The target is a bacterial HAD family hydrolase.

Target sequence: MNIFFDVDQTLVHIDQHTNALRPGAREAMQRLKAAGHRVYVWSAAGLAHVERVVHLHGLSEWVDGMFDKDPRVEPRPDFIIDDDWFLVEKYGGHCVRQYRSVDPEDRELEAALQRLAELGHL

Starting nanobody, numbered sequentially along the chain: EVQLVESGGGLVQPGGSLTLSCAASGSISSFESMAWYRQAPGKKRELVAGIKNDGYTDYMDSVKGRFTISRDNAKNSVYLQMNSLRAEDTAVYYCAAFEFVGPSNVIYWGQGTLVTVSS

Backbone model:
Amino acid sequence: MNIFFDVDQTLVHIDQHTNALRPGAREAMQRLKAAGHRVYVWSAAGLAHVERVVHLHGLSEWVDGMFDKDPRVEPRPDFIIDDDWFLVEKYGGHCVRQYRSVDPEDRELEAALQRLAELGHL
Amino acid sequence: EVQLVESGGGLVQPGGSLTLSCAASGSISSFESMAWYRQAPGKKRELVAGIKNDGYTDYMDSVKGRFTISRDNAKNSVYLQMNSLRAEDTAVYYCAAFEFVGPSNVIYWGQGTLVTVSS
Repeated sequence: MNIFFDVDQTLVHIDQHTNALRPGAREAMQRLKAAGHRVYVWSAAGLAHVERVVHLHGLSEWVDGMFDKDPRVEPRPDFIIDDDWFLVEKYGGHCVRQYRSVDPEDRELEAALQRLAELGHL
Repeated sequence: EVQLVESGGGLVQPGGSLTLSCAASGSISSFESMAWYRQAPGKKRELVAGIKNDGYTDYMDSVKGRFTISRDNAKNSVYLQMNSLRAEDTAVYYCAAFEFVGPSNVIYWGQGTLVTVSS
């Protein structure tokens, strides 16, 4: 499947002084790749923002493509992981809680993968 | 488990206004998101408006500028102010609450309240 991750408040918390990867983000991408999925990252903030976050956190090895959020994107999303449930309703996927601050006990990305497992995709 | 009860539906003329209310039978403070959906006869249920606990709101395009969602956690209630109503807004309106628990997004639904906009 083509699995798309949002950046802000999904994979990372960003403020003036912080750019922090959400707990389990790398592991989630690793597990999806190992299961034969394609992993993509996209953002309404634009492609340059996606590229910076992916590079900063060393995620490039597990990311098959990076995009600006565009309804005409190719490949099309099969499943999105996003904090915007309007988009999750539109594309299908799993809505995560907004990652508003660094929280080492956050398990929302693990929950998204458990949802994929329940659907038979892991 | 929570029960959601919608009220405030009714018959209204085009251009009119209604306020829908959704009262929860249990605490809603743990719900990250609350929403209103609607379903017209023979159509898919559609997301109308949503509100997160941090105050973020979003709307379907056709209702932007006419509808306002609000949330009062102290009263365990969600509201939809509907202005400039049109015939196409005729539907059963459902309150929904989203709970992020474990591997699934759990959605609680109300029974619905009918809004009829007659020309």

All structures and binding outcomes here are computed predictions, and none comes from a laboratory measurement.

## Mutant 1: F98Y and G102N

The starting nanobody is the first template, and its contacts are unknown because it cannot be placed reliably on the target. What happens when its CDR3 receives F98Y and G102N?

Result: Predicted affinity is about the same, and neither replacement is kept. The mutant's position is also uncertain, so no contacts explain the outcome.

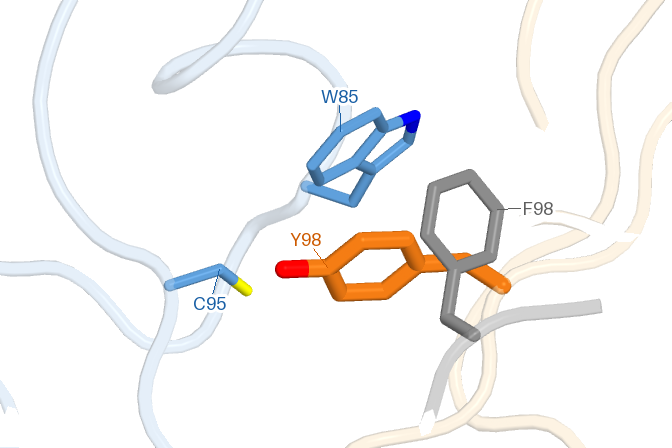
F98Y is shown with the old side chain in gray, the new one in orange, and target W85 and C95 in blue. Here and below, any dashes link polar atoms that lie close in one sampled model; some don't hold up in repeat predictions, and the text doesn't count them.

## Mutant 2: F100R

Binder F100, in CDR3, has no known partner in this template. How does F100R, which trades its aromatic ring for a positive charge, compare?

Result: The mutant is expected to be a weaker binder. Its placement remains unresolved, leaving the cause open.

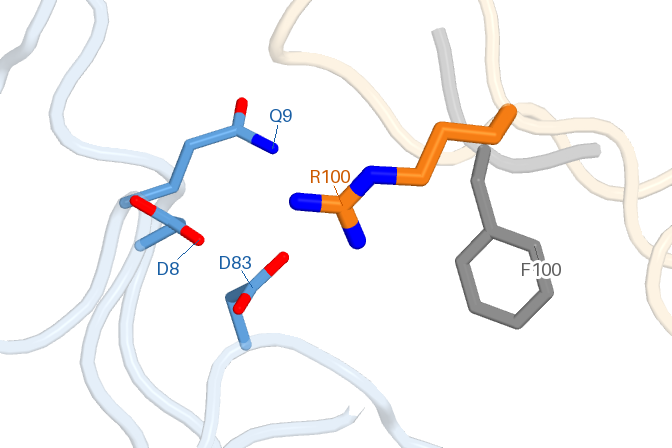
F100R appears with target D8, Q9 and D83, the template overlaid on the mutant's pose.

## Mutant 3: F100K

Lysine carries its positive charge on a slimmer tip than arginine does. What does F100K do at the same CDR3 position?

Result: The calculation disfavors it. There are still no dependable contacts, but the two results suggest that this template is better served by phenylalanine than by a flexible, charged side chain.

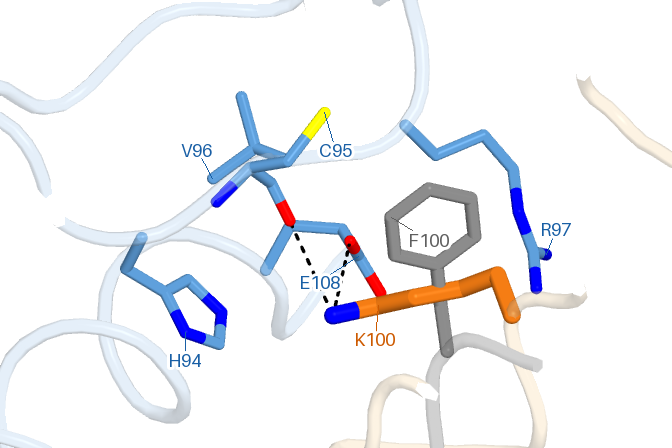
F100K is drawn with target H94, C95, V96, R97 and E108.

## Mutant 4: E32W

Binder E32 is an acidic CDR1 residue whose partners are undetermined. How does the design respond when E32W puts a large aromatic group there?

Result: Predicted affinity is lower, so E32 stays. Without a trustworthy complex, the effects of lost charge and added bulk cannot be told apart.

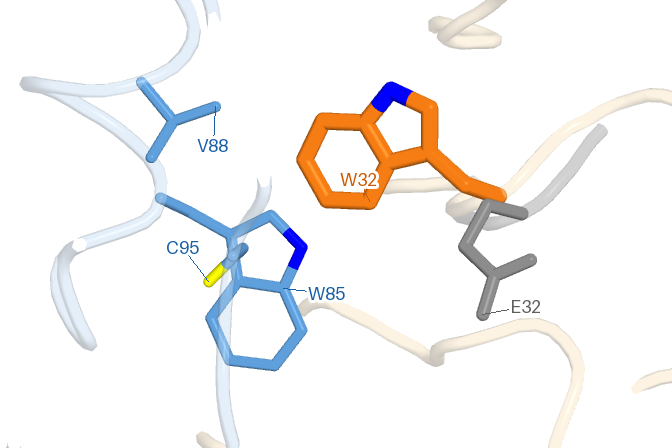
E32W is shown with target W85, V88 and C95, the template superimposed on the mutant's pose.

## Mutant 5: S33L

Next along CDR1 is the small, polar S33, also without assigned contacts. Does the hydrophobic replacement S33L make a difference?

Result: The calculation rates the two about equally, and the template is unchanged. Leucine does not give the nanobody a well-defined position on the target.

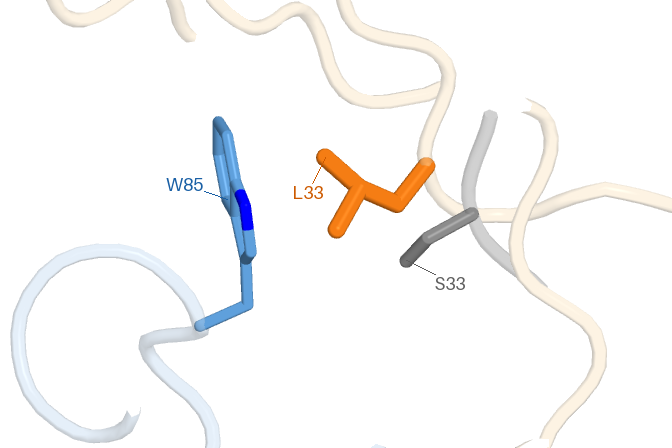
S33L is shown together with target W85.

## Mutant 6: D54W

Binder D54 lies in CDR2, with no established target partner. What follows from D54W, which exchanges a short acidic side chain for a bulky ring system?

Result: A weaker binder is expected, and the replacement is dropped. The modelled complex is too uncertain to supply a reason.

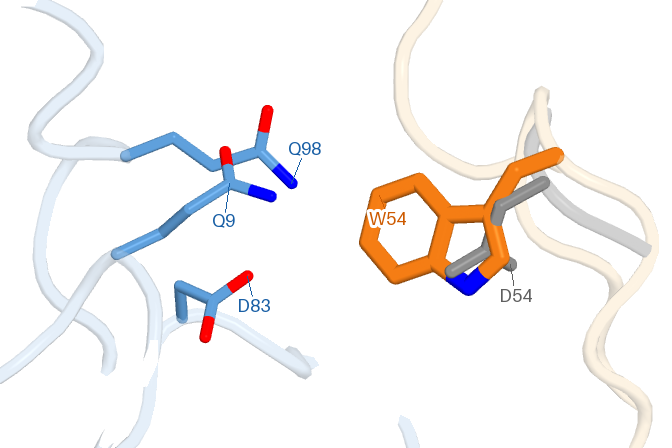
D54W appears with target Q9, D83 and Q98, the template laid over the mutant's pose.

## Mutant 7: F100I and N105D

In CDR3, where contacts remain unknown, F100I swaps a ring for a branched hydrophobic group and N105D adds a negative charge. How does the pair fare?

Result: The pair is disfavored by the calculation. No reliable binding mode emerges, and either replacement could be responsible.

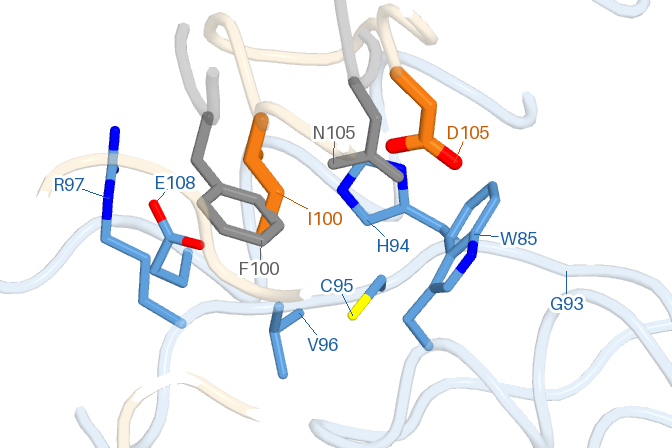
F100I and N105D are drawn with target W85, G93 through R97, and E108.

## Mutant 8: S33W

The template still has serine at CDR1 position 33, with no defined partner. What is the effect of S33W?

Result: Predicted affinity is higher, and the nanobody now takes up a well-defined position. Binder W33 rests against target D84 and W85 and hydrogen bonds to the backbone of target D83. Since leucine made little difference here, the broad indole ring probably offers something that a smaller hydrophobic group cannot. S33W joins the template.

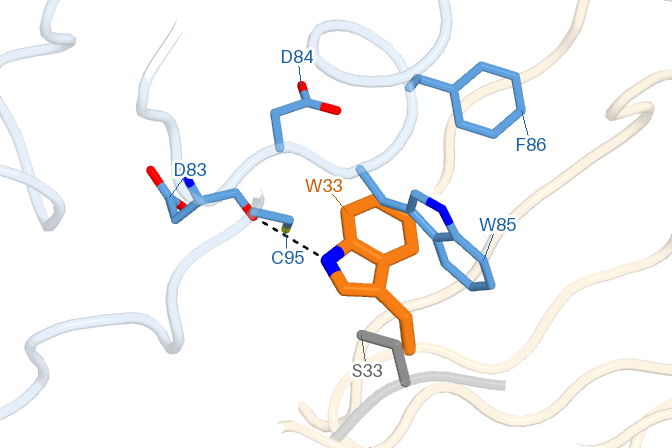
S33W is shown with target D83, D84, W85, F86 and C95.

## Mutant 9: Y59R

Binder Y59, in CDR2, only grazes F86 on a target helix. How does Y59R compare with the template?

Result: Predicted affinity is essentially unchanged, and Y59 stays. Arginine makes the same glancing contact with target F86, which suggests that this position contributes little to the interface.

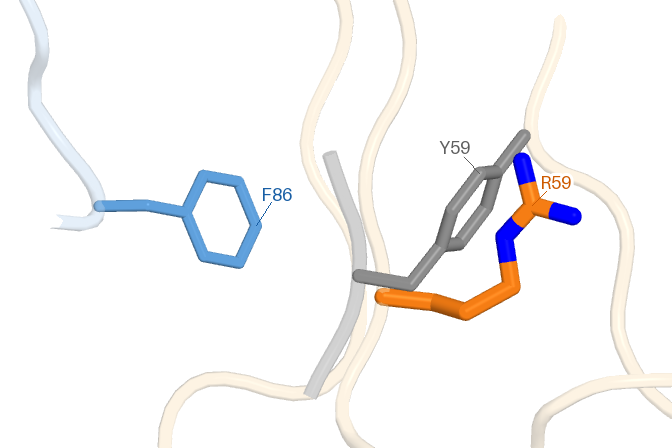
Y59R is drawn with target F86.

## Mutant 10: N105Y

Binder N105, in CDR3, hydrogen bonds to the backbone of C95 in a target strand. What happens with the larger, aromatic replacement N105Y?

Result: This mutant is expected to bind more weakly, and it can no longer be positioned with confidence. A rigid tyrosine ring may be unable to reproduce the hydrogen bond in the space available.

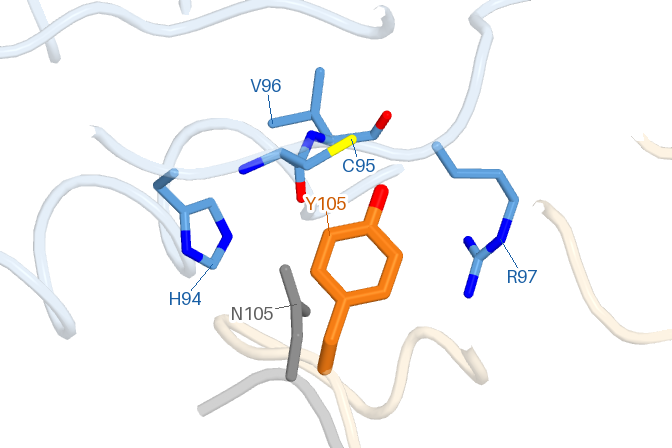
N105Y appears with target H94 through R97, the mutant overlaid on the template's pose.

## Mutant 11: N105R

N105R exchanges that same asparagine, bonded to the target C95 backbone, for a long, positively charged side chain. What does the calculation make of it?

Result: It has no clear preference, so N105 is retained. Binder R105 keeps the backbone bond, adding a hydrogen bond to target H94 and a salt bridge with target E108. The nanobody shifts, bringing its M60 against target K90 and its G102 backbone into a hydrogen bond with target R97. However, binder W33 loses its contacts with target D83 and D84, and binder K52 loses a salt bridge with D83. The gains and losses plausibly cancel.

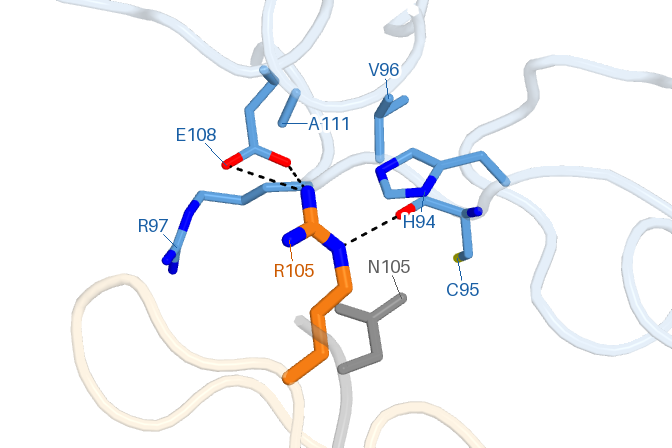
N105R is shown with target H94, C95, R97 and E108, the template superimposed on the mutant's pose.

## Mutant 12: F100R

In the template carrying W33, binder F100 lies against target C95, V96 and R97. What does F100R do in this setting?

Result: Predicted affinity stays about level, and F100 remains. The arginine still touches target V96 and R97, hydrogen bonds to the C95 backbone and forms a salt bridge with target E108. As the nanobody shifts, its M60 meets target K90, its W33 leaves target D83 and D84, and its E32 loses a salt bridge with the target's own R100. The new polar bonds may make up for the missing ring. This replacement was disfavored in mutant 2, so its effect depends on the surrounding design.

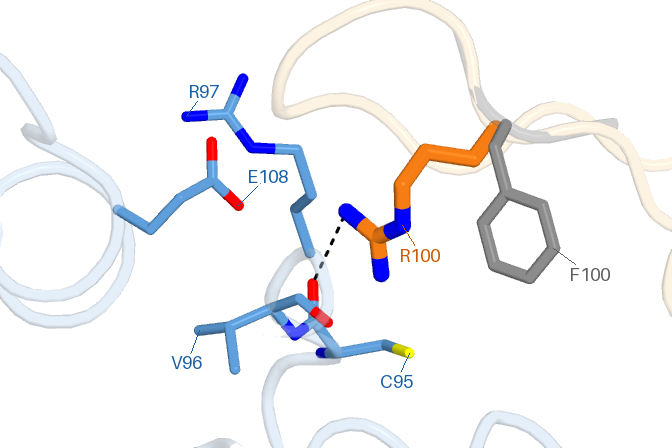
F100R is drawn with target C95, V96, R97 and E108, the template laid over the mutant's pose.

## Mutant 13: D54N and I107V

Binder D54 in CDR2 makes no consistent target contact, while I107 in CDR3 touches target W85. What comes of removing a charge with D54N and a methyl group with I107V?

Result: The mutant is expected to be a much stronger binder, and both replacements enter the template. Locally little changes: N54 has no steady partner, and V107 still touches target W85. Elsewhere, binder M60 settles against target F86 and K90, and the binder G102 backbone bonds to target R97. Binder W33 gives up target D83 and D84, and binder E32 loses its salt bridge with target R100.

A smaller side chain beside W85 might let the nanobody seat better, or losing a negative charge might suit a site containing acidic residues. Neither replacement is tested alone, so neither can take the credit.

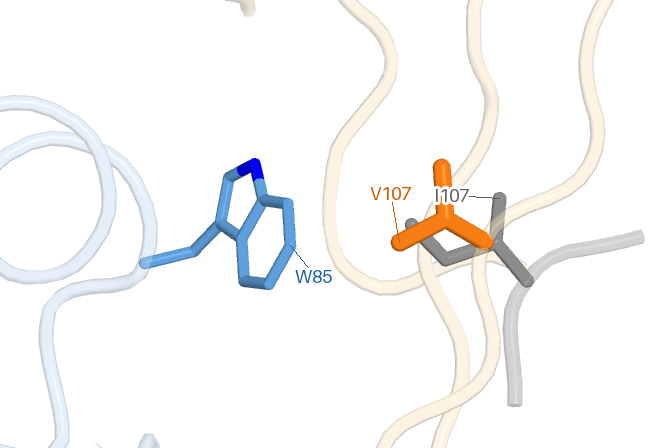
I107V is shown with target W85.

## Mutant 14: F98L and F100H

Two CDR3 rings cover neighboring patches: F98 contacts target W85 and C95, and F100 contacts target C95, V96 and R97. How do F98L and F100H perform together?

Result: Predicted affinity is far lower, and both phenylalanines stay. L98 keeps the same partners, while H100 touches V96 and R97 and hydrogen bonds to the C95 backbone. Binder E32 gains contacts with target Q98, and binder W33 regains its bond to target D83. However, binder W33 and M60 both lose target F86, and M60 also loses target K90. The two larger rings may help hold the nanobody against that helix, though their separate roles are unresolved.

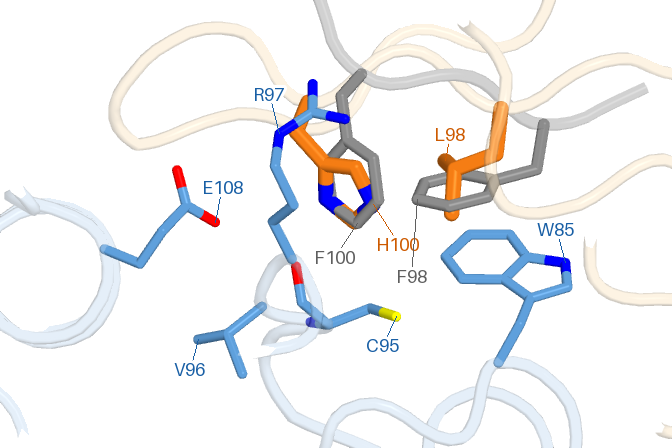
F98L and F100H appear with target W85, C95, V96, R97 and E108.

## Mutant 15: P103Y

Binder P103, in CDR3, makes only light contact with target R97 and A111. What is the outcome of P103Y?

Result: The calculation strongly favors it, and P103Y is carried forward. Y103 lies against R107, E108 and A111 on a target helix. Its ring probably covers the small alanine and the nonpolar stems of the two charged residues, a surface that proline could hardly reach.

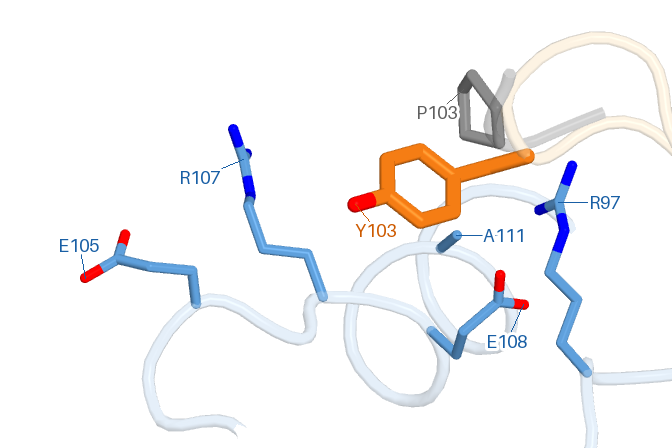
P103Y is drawn with target R97, E105, R107, E108 and A111.

## Mutant 16: F100Q

Binder F100 still spans target C95, V96 and R97. How does the neutral, polar replacement F100Q compare?

Result: Weaker binding is predicted, so the template stands. Q100 hydrogen bonds to the target C95 backbone and makes a backbone hydrogen bond with target R97, but it packs only against R97. An unfavorable approach between binder D58 and target D84, both acidic, also disappears. These gains apparently do not repay the lost packing on C95 and V96. Arginine, which broke even in mutant 12, kept V96 and added a salt bridge.

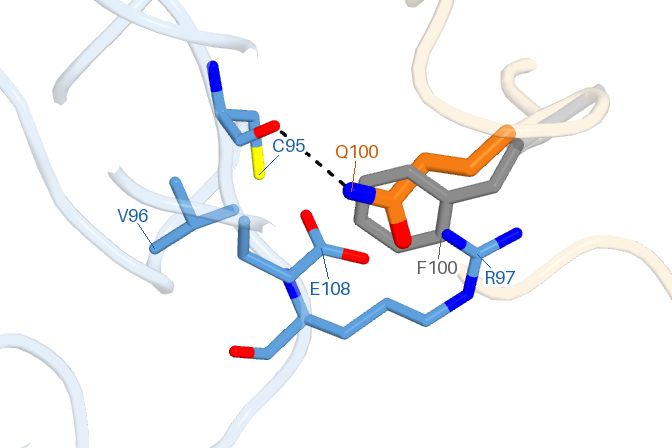
F100Q is shown with target C95, V96, R97 and E108.

## Mutant 17: G102Q

Binder G102, in CDR3, hydrogen bonds through its backbone to target R97. What happens when G102Q gives it a side chain?

Result: A much weaker binder is expected, and glycine stays. The backbone bond survives and binder L47 gains contact with target W85, so the contacts do not explain the drop. The bound loop may need glycine's small size or backbone freedom. G102N showed no clear cost in mutant 1, but it came with another replacement in a design with no settled binding mode.

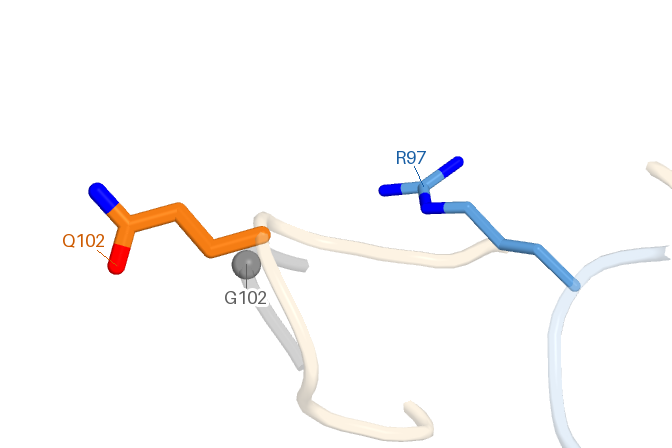
G102Q is drawn with target R97.

## The final design

Mutant 15 is the best design overall. It carries S33W, D54N, P103Y and I107V, its interface is modelled with confidence, and its predicted affinity is far higher than that of the starting nanobody.

Final sequence: EVQLVESGGGLVQPGGSLTLSCAASGSISSFEWMAWYRQAPGKKRELVAGIKNNGYTDYMDSVKGRFTISRDNAKNSVYLQMNSLRAEDTAVYYCAAFEFVGYSNVVYWGQGTLVTVSS

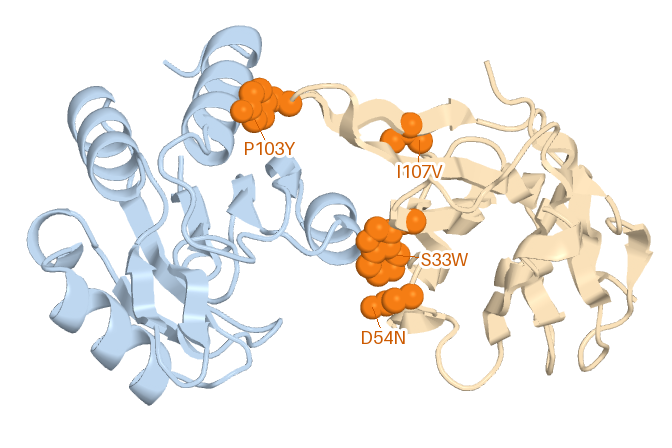
The final complex shows the target in pale blue and the binder in pale orange, with side chains that differ from the start as orange spheres.

## What this target wants from a binder

The predictions favor aromatic and hydrophobic side chains around target W85 and F86. Binder W33 touches both, with A35, Y37 and F98 also meeting W85, and L47 and M60 meeting F86. Binder Y37 adds a hydrogen bond to target E89. Binder N54 and V107 are favored as a pair.

Along target C95 to R97, the preferred CDR3 combines packing by F100 with hydrogen bonds from N105 and the G102 backbone. Tyrosine at binder position 103 extends the interface onto the target helix bearing R107, E108 and A111.

The calculations argue against glutamine at binder positions 100 or 102, tyrosine at 105, and F98L combined with F100H. Arginine at 100 or 105 can reach target E108 but at best breaks even, so an extra polar bond is no assurance of higher predicted affinity.